This site on the IrrE N-terminal-like domain-containing protein from Butyrivibrio posed a mixed chemical problem. Its strands and loops offered aromatic and aliphatic side chains to be shielded from water, but among them sat arginines and backbone groups that needed water or polar partners. The binding effects and structures described here came from prediction, not measurement.

Target sequence: MRKQEIVDFANGLRNTYHTNDPFELAKIWGIRIIERNHGFKGFKAQAVKFRGYAPYIAINSNYTEASKKILCAHELGHIFLHDETLNYFADIGGKINMQSEYEANLFVLALLEDQARLKVDMTEIPPYLLQNIVEQSIELKK

Starting minibinder, 64 residues: SLYDFLSDIDSIDFENPATRRYAYPALFIAEELAEEMGDDDDDDDARLLRRILRRIRRFLRRNR

The predicted pose of the binder on its target:
Amino acid sequence: MRKQEIVDFANGLRNTYHTNDPFELAKIWGIRIIERNHGFKGFKAQAVKFRGYAPYIAINSNYTEASKKILCAHELGHIFLHDETLNYFADIGGKINMQSEYEANLFVLALLEDQARLKVDMTEIPPYLLQNIVEQSIELKK
Amino acid sequence: SLYDFLSDIDSIDFENPATRRYAYPALFIAEELAEEMGDDDDDDDARLLRRILRRIRRFLRRNR
């Protein structure tokens, strides 16, 4: 149900705006992206919405350009799919909500991956395997 | 307003495990805003922003 809706939404974005580049999509939607070189202890990226302001995406610029595209897409997925959970007062401890992380990772795969190259329905990929696919693609700059 | 936005950031208790994860995002936006303001701004927004930056940077050095 929701899995296929996420895939259809990602395809709709690509078809409507003629891009799969999450940085271009963020620009189109007025989402500020802020890259800084501060997060040496595993900070990758995070979308945040403070009250009364548009959401923005913070990205650690110590990752490769390919990795930042994936990180941006993941956080953009949270903005599109999980807007009400971006409030900084609502997320106790920053613990992973497994469903929302699965959904953001599915959005990444649907947006960035060519479905014709996949041998399987991406909605059938188990959540832990989907997470591994996304995370193995993330690399720090040398 | 910008002051209201900065006040919300200043209200974050980074020692609280529930809000600690916001330290880097808050630092990033605060630094971006500081660059947009410039060094010669000395109004309430600029002063609050500099206080925010000092507090977040101190927290991150202690808690890396």
């Amino acid at each position: 149900m929701r899995k296929q809706e996420i895939v259809d939404f990602a395809n709709g974005l690509r078809n409507t705006y003629h891009t799969n580049d999450p940085f271009e999509l963020a620009k189109i939607w007025g989402i500020r992206i802020i890259e800084r070189n501060h997060g040496f202890k595993g900070f990758k990226a995070q979308a945040v919405k403070f009250r009364g302001y548009a959401p923005y995406i913070a990205i650690n610029s110590n990752y490769t350009e390919a990795s930042k595209k994936i990180l941006c897409a993941h956080e953009l997925g949270h903005i599109f799919l999980h807007d009400e959970t971006l409030n900084y007062f609502a997320d106790i401890g920053g613990k992973i909500n497994m469903q929302s992380e699965y959904e953001a990772n599915l959005f990444v795969l649907a947006l960035l991956e060519d479905q014709a190259r996949l041998k399987v329905d991406m909605t059938e990929i188990p959540p832990y395997l989907l997470q591994n696919i996304v995370e193995q693609s993330i690399e720090l700059k040398k | 307003s910008l002051y209201d936005f900065l006040s919300d950031i200043d209200s974050i208790d980074f020692e609280n495990p529930a809000t600690r994860r916001y330290a880097y995002p808050a630092l990033f936006i605060a630094e971006e805003l500081a660059e947009e303001m410039g060094d010669d701004d000395d109004d309430d927004d600029a002063r609050l922003l500099r206080r925010i930056l000092r507090r977040i940077r101190r927290f991150l050095r202690r808690n890396r």

The binder's first helix lay against target Phe50 and Tyr53. Its second crossed the target's strands and presented glutamates to target Arg32 and Arg36. Each step began from the best design so far.

## Step 1: S1G+L33I

Compared with the starting design, the binder carrying S1G+L33I showed a gain in predicted affinity. At the binder's N terminus, Gly1 kept serine's backbone hydrogen bond to target Tyr53. In helix 2, Ile33 gave up leucine's glancing contact with target Arg32. Binder Asp8 traded a salt bridge to target Arg51 for contact with Phe50. These shifts did not clearly explain the gain. Both substitutions were kept.

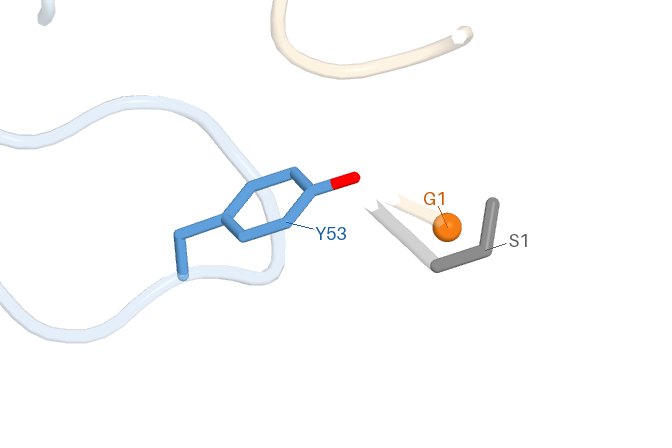
S1G beside target Tyr53, with the old side chain gray, the new orange and target residues blue. Only one of the repeated predictions is pictured each time, with dashes for its possible hydrogen bonds; a bond that most other predictions lack is treated as absent in the text.

## Step 2: D8Q

With D8Q, the binder was predicted to hold the target more firmly. In helix 1, Gln8 still rested on target Phe50 and added a hydrogen bond to the Arg51 backbone. A longer, neutral amide, able to donate hydrogen bonds, probably suited this aromatic edge better than a carboxylate. Binder Asp4 also engaged target Tyr53. D8Q was carried forward.

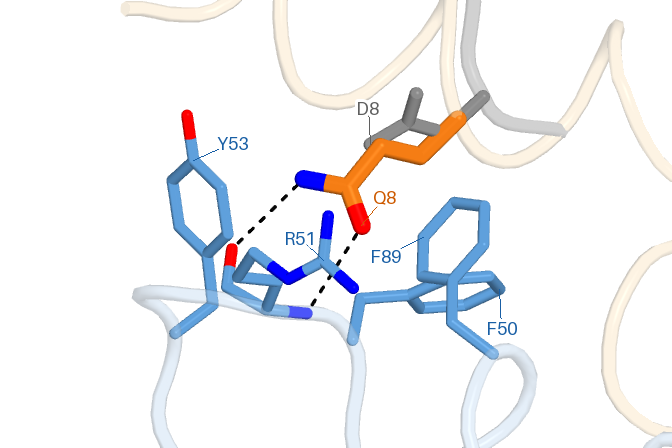
D8Q with target Phe50, Arg51, Tyr53 and Phe89.

## Step 3: S11Q+E32Q

Carrying S11Q+E32Q, the binder was expected to attach far less firmly. In helix 2, Gln32 touched target Ile34 but replaced glutamate's salt bridge to Arg36 with a hydrogen bond. In helix 1, Ser11 had grazed target Tyr88, whereas Gln11 met target Ala90. Losing the charge may have hurt, although neither substitution was tested alone.

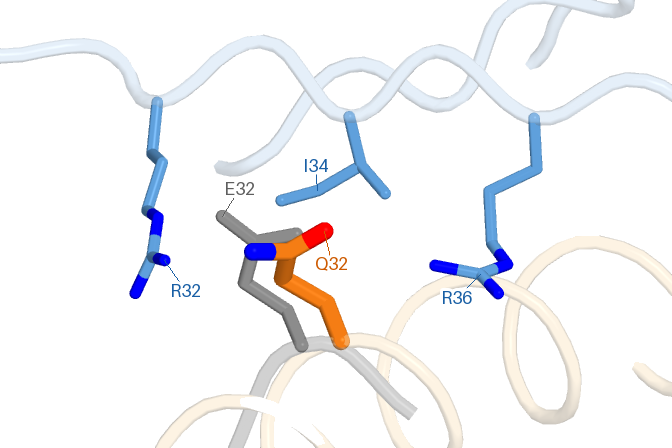
E32Q with target Arg32, Ile34 and Arg36.

## Step 4: A18S+E31R

Evaluated A18S+E31R. Predicted verdict: a large loss. Glu31 in helix 2 had hydrogen-bonded to target His38. Arginine instead put a positive charge beside target Arg36, suggesting repulsion. In the binder's loop, Ser18 lost alanine's contact with target Gly93, which may also have contributed.

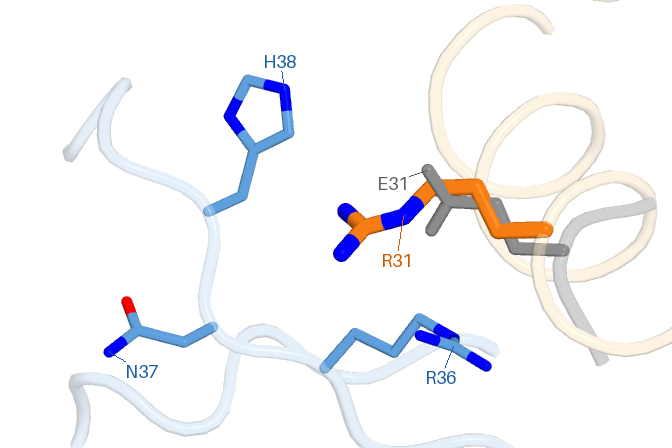
E31R with target Arg36, Asn37 and His38.

## Step 5: F5Y+D45E

For F5Y+D45E, binding was expected to be stronger than that of the best design so far. Tyr5 in helix 1 lay against target Phe50 and Tyr53, as phenylalanine had, preserving the aromatic cluster while adding a hydroxyl. Position 45 in helix 3 made no lasting target contact with either side chain. The contacts left the gain unexplained, and both substitutions were kept.

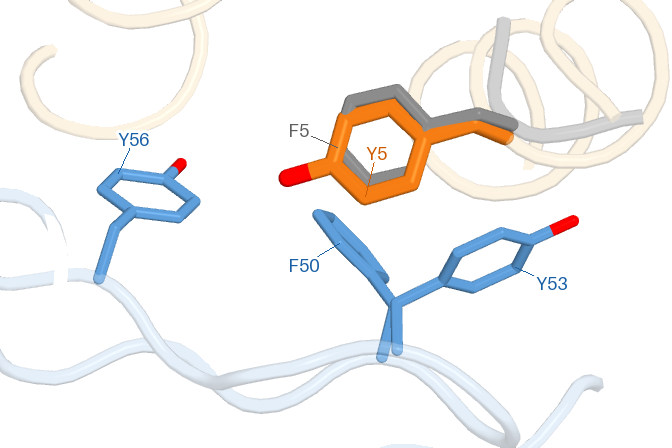
F5Y with target Phe50, Tyr53 and Tyr56.

## Step 6: I9F+E36Y

The I9F+E36Y variant was predicted to bind far less strongly. Binder Ile9 had leaned on target Phe50, and binder Glu36 had paired with target Arg32. The variant could not be placed reliably, so its contacts were unknown. Crowding at helix 1 or loss of the helix 2 charge were possible causes.

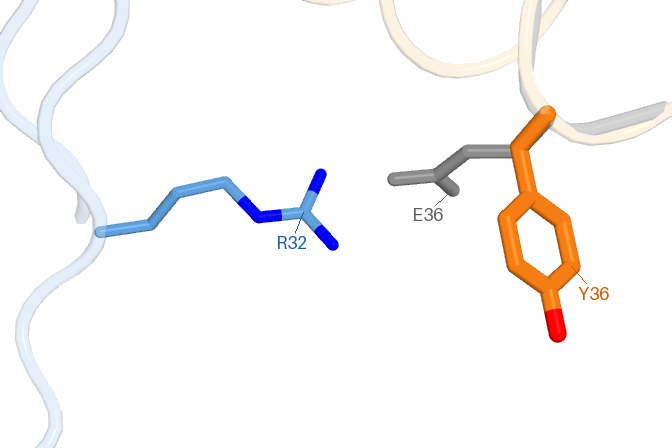
E36Y near target Arg32, with the variant laid onto the earlier design's pose.

## Step 7: Y5E

Compared with the best design so far, the binder carrying Y5E showed a large loss of computed affinity. Binder Glu5 still touched target Phe50 and Tyr53 and even hydrogen-bonded to Tyr56, but binder Asp4 lost its hold on target Tyr53. The new bond apparently could not repay removing a ring and placing a charge among aromatics.

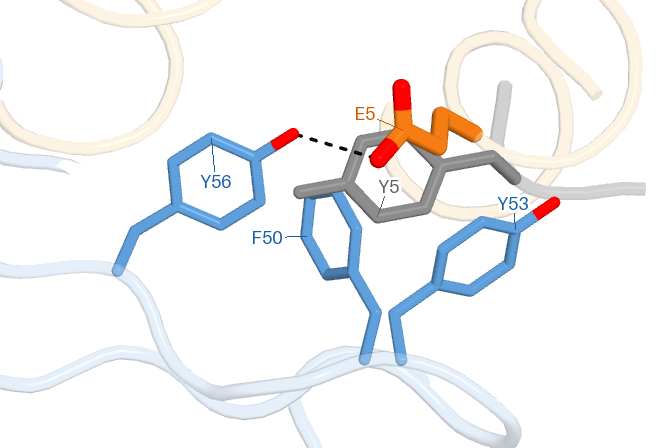
Y5E with target Phe50, Tyr53 and Tyr56.

## Step 8: I9V+I29H

With I9V+I29H, the modelled binder held the target far less firmly. Both positions kept their partners: binder Val9 met target Phe50, and binder His29 met target Ile34 and Tyr56. Binder Glu32 lost its salt bridge to target Arg36. A smaller side chain in helix 1 and a polar ring in helix 2 may have made poorer hydrophobic contacts than the isoleucines.

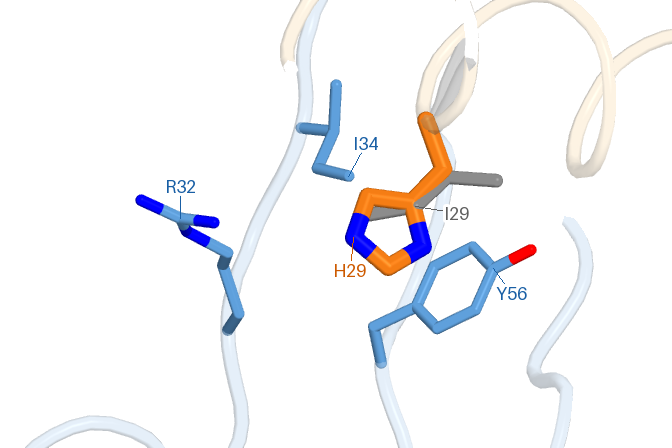
I29H with target Arg32, Ile34 and Tyr56.

## Step 9: Y22M+I29F

Carrying Y22M+I29F, the binder was predicted to attach less firmly. Tyr22 in helix 2 had spanned target Gln46, Val48 and Leu86, but methionine reached only Val48. Binder Phe29 retained isoleucine's contacts with target Ile34 and Tyr56. Losing the broad tyrosine ring was a plausible cause, though the two effects were not separated.

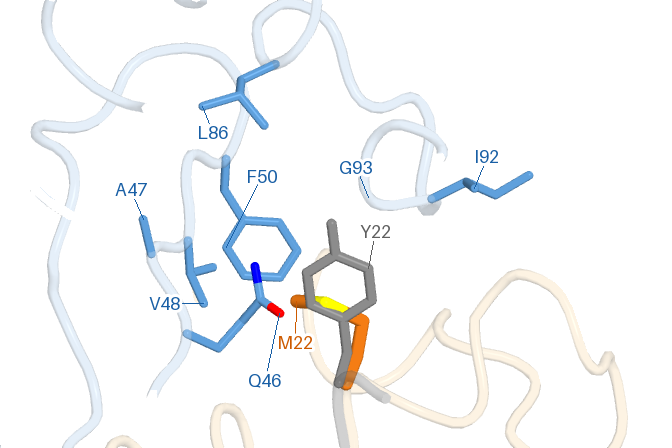
Y22M with target residues including Gln46, Val48 and Leu86.

## Step 10: I9S+P25D

Evaluated I9S+P25D. Computed verdict: a large loss. Pro25 in helix 2 had nestled among target Phe43, Gln46, Val48 and Ala58, with a backbone hydrogen bond to Tyr56. Binder Ile9 had covered target Phe50. No dependable complex emerged, perhaps because both substitutions put polar groups on largely nonpolar surfaces.

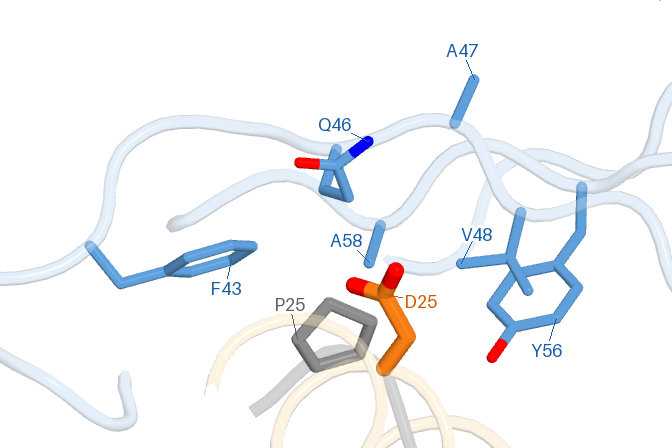
P25D, overlaid on the earlier design's pose, among target Phe43, Gln46, Val48, Tyr56 and Ala58.

## Step 11: R21P+F28W

For R21P+F28W, expected binding was much weaker than that of the best design so far. Binder Arg21 had hydrogen-bonded to target Gln46 and the Gly94 backbone. Proline made neither bond and may have disturbed the start of helix 2. Binder Trp28 kept phenylalanine's partners, including target Ile34, Phe43 and Ile59, but binder Pro25 lost its hydrogen bond to target Tyr56, suggesting a shifted helix.

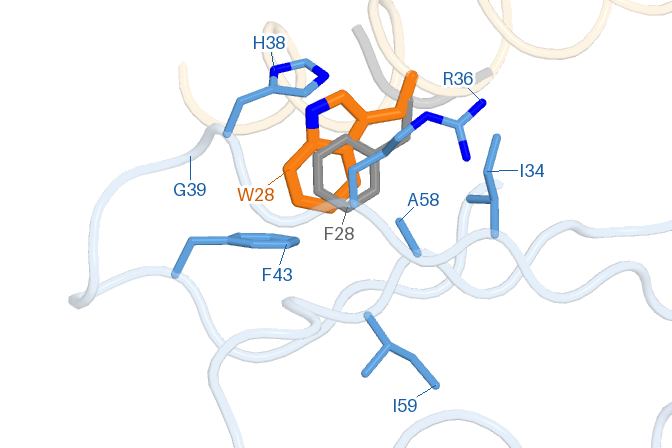
F28W with target residues including Ile34, Arg36, His38 and Phe43.

## Step 12: D4K+Y24R

The D4K+Y24R variant was computed to bind far less strongly. Asp4 in helix 1 had hydrogen-bonded to target Tyr53, and Tyr24 in helix 2 had covered target His38, Gly39 and Phe43. The variant's position was too uncertain to assign contacts. Losing those interactions, or adding positive charge toward an arginine-bearing site, could have been responsible.

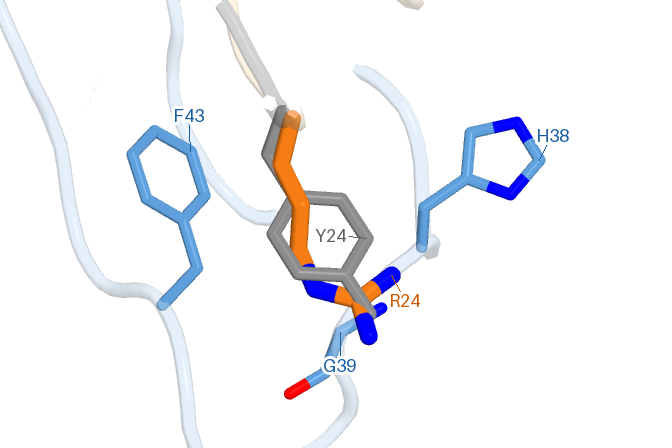
Y24R, superimposed on the earlier design's pose, near target His38, Gly39 and Phe43.

## Step 13: I29V+E36P

Compared with the best design so far, the binder carrying I29V+E36P showed essentially unchanged predicted affinity. Binder Val29 preserved the contacts with target Ile34 and Tyr56. Binder Pro36 lost the salt bridge to target Arg32, and binder Glu32 lost its bridge to target Arg36. Those bridges therefore seemed dispensable here, which cautioned against blaming earlier losses on them alone. The pair was not adopted.

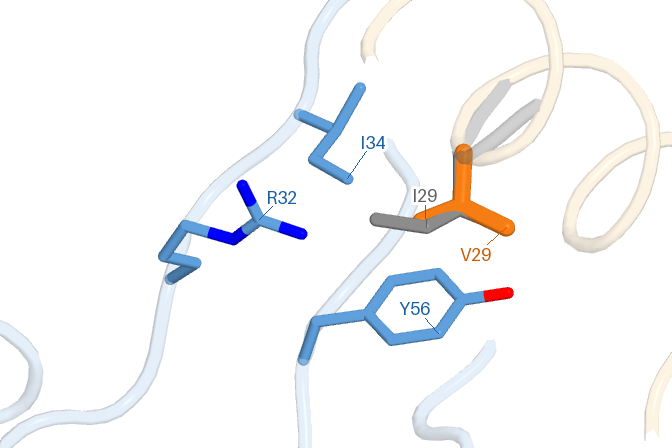
I29V with target Arg32, Ile34 and Tyr56.

## Step 14: Y5F+F28W

With Y5F+F28W, the binder was predicted to hold the target less firmly. Binder Phe5 still met target Phe50 and Tyr53. Binder Trp28 additionally reached target Asn60, but the bond from binder Pro25 to target Tyr56 vanished, as in step 11. The larger ring may have displaced helix 2, although undoing F5Y could also have mattered.

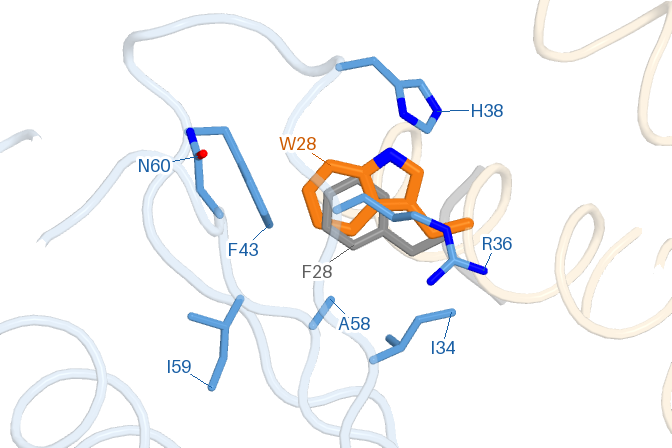
F28W with target residues including Ile34, Phe43, Ile59 and Asn60.

## Step 15: Q8L+I9F

Carrying Q8L+I9F, the binder was expected to attach much less firmly. Both original helix 1 residues had touched target Phe50, and leucine had no amide to bond with the target Arg51 backbone. As in step 6, a variant containing I9F had no reliable placement, hinting that a ring was too bulky there.

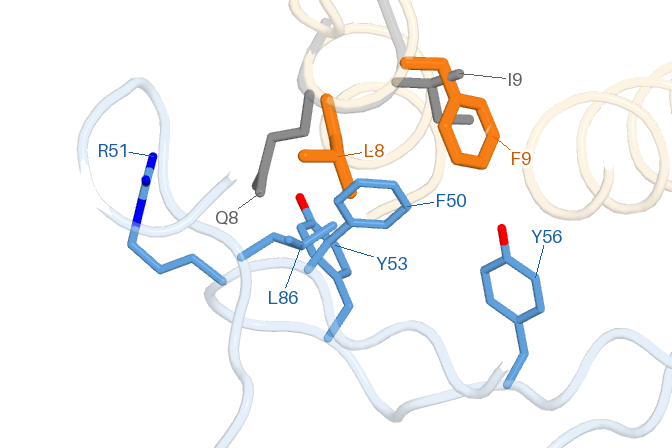
Q8L+I9F, laid onto the earlier design's pose, near target Phe50, Arg51, Tyr53, Tyr56 and Leu86.

## Step 16: Q8D

Evaluated Q8D. Predicted verdict: a large loss. Binder Asp8 stayed against target Phe50 but lost the hydrogen bond to the Arg51 backbone, and binder Asp4 lost its bond to target Tyr53. This reversal of step 2 again isolated the value of glutamine, which probably helped seat helix 1.

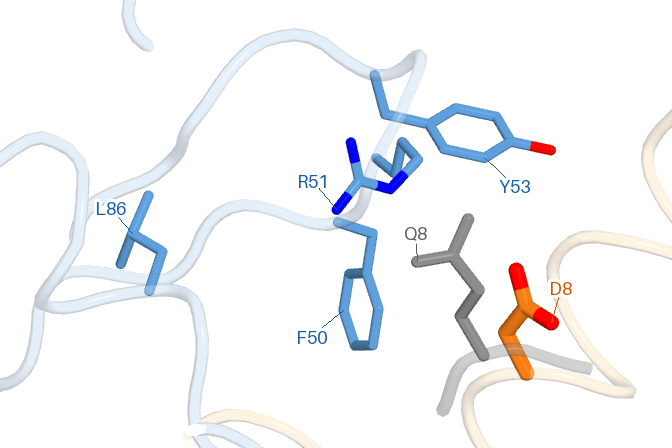
Q8D with target Phe50, Arg51, Tyr53 and Leu86.

## What the predictions favored

The overall best design came from step 5, carried S1G+F5Y+D8Q+L33I+D45E, and was predicted to bind far better than the start, with a confidently modelled interface.

Final sequence: GLYDYLSQIDSIDFENPATRRYAYPALFIAEEIAEEMGDDDDDDEARLLRRILRRIRRFLRRNR

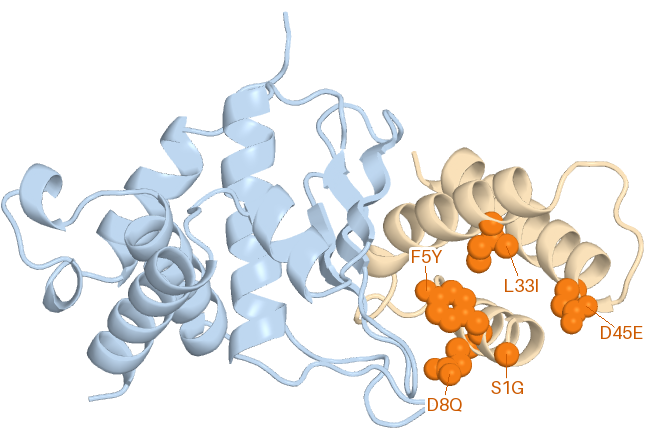
The final complex, with the target pale blue, the binder pale orange and side chains that differ from the start as orange spheres.

On binder helix 1, the predictions favored an aromatic residue at position 5 against target Phe50 and Tyr53, and glutamine at 8 to reach the target Arg51 backbone. Single substitutions argued against a carboxylate at either position. Ile9 appeared worth keeping, since every replacement accompanied a large predicted loss, though always with a second substitution.

On binder helix 2, the evidence came only from paired substitutions. It favored Tyr22, Tyr24, Pro25 and Phe28 over the target's strands and adjoining loops, a branched aliphatic residue at 29, and a hydrogen-bonding Arg21. Glutamates at 31 and 32 suited the region around target Arg36 and His38, while binder Glu36 seemed more expendable. The predictions disfavored positive charge near target Arg36, polar replacements at the hydrophobic contacts, and extra bulk at binder positions 9 and 28.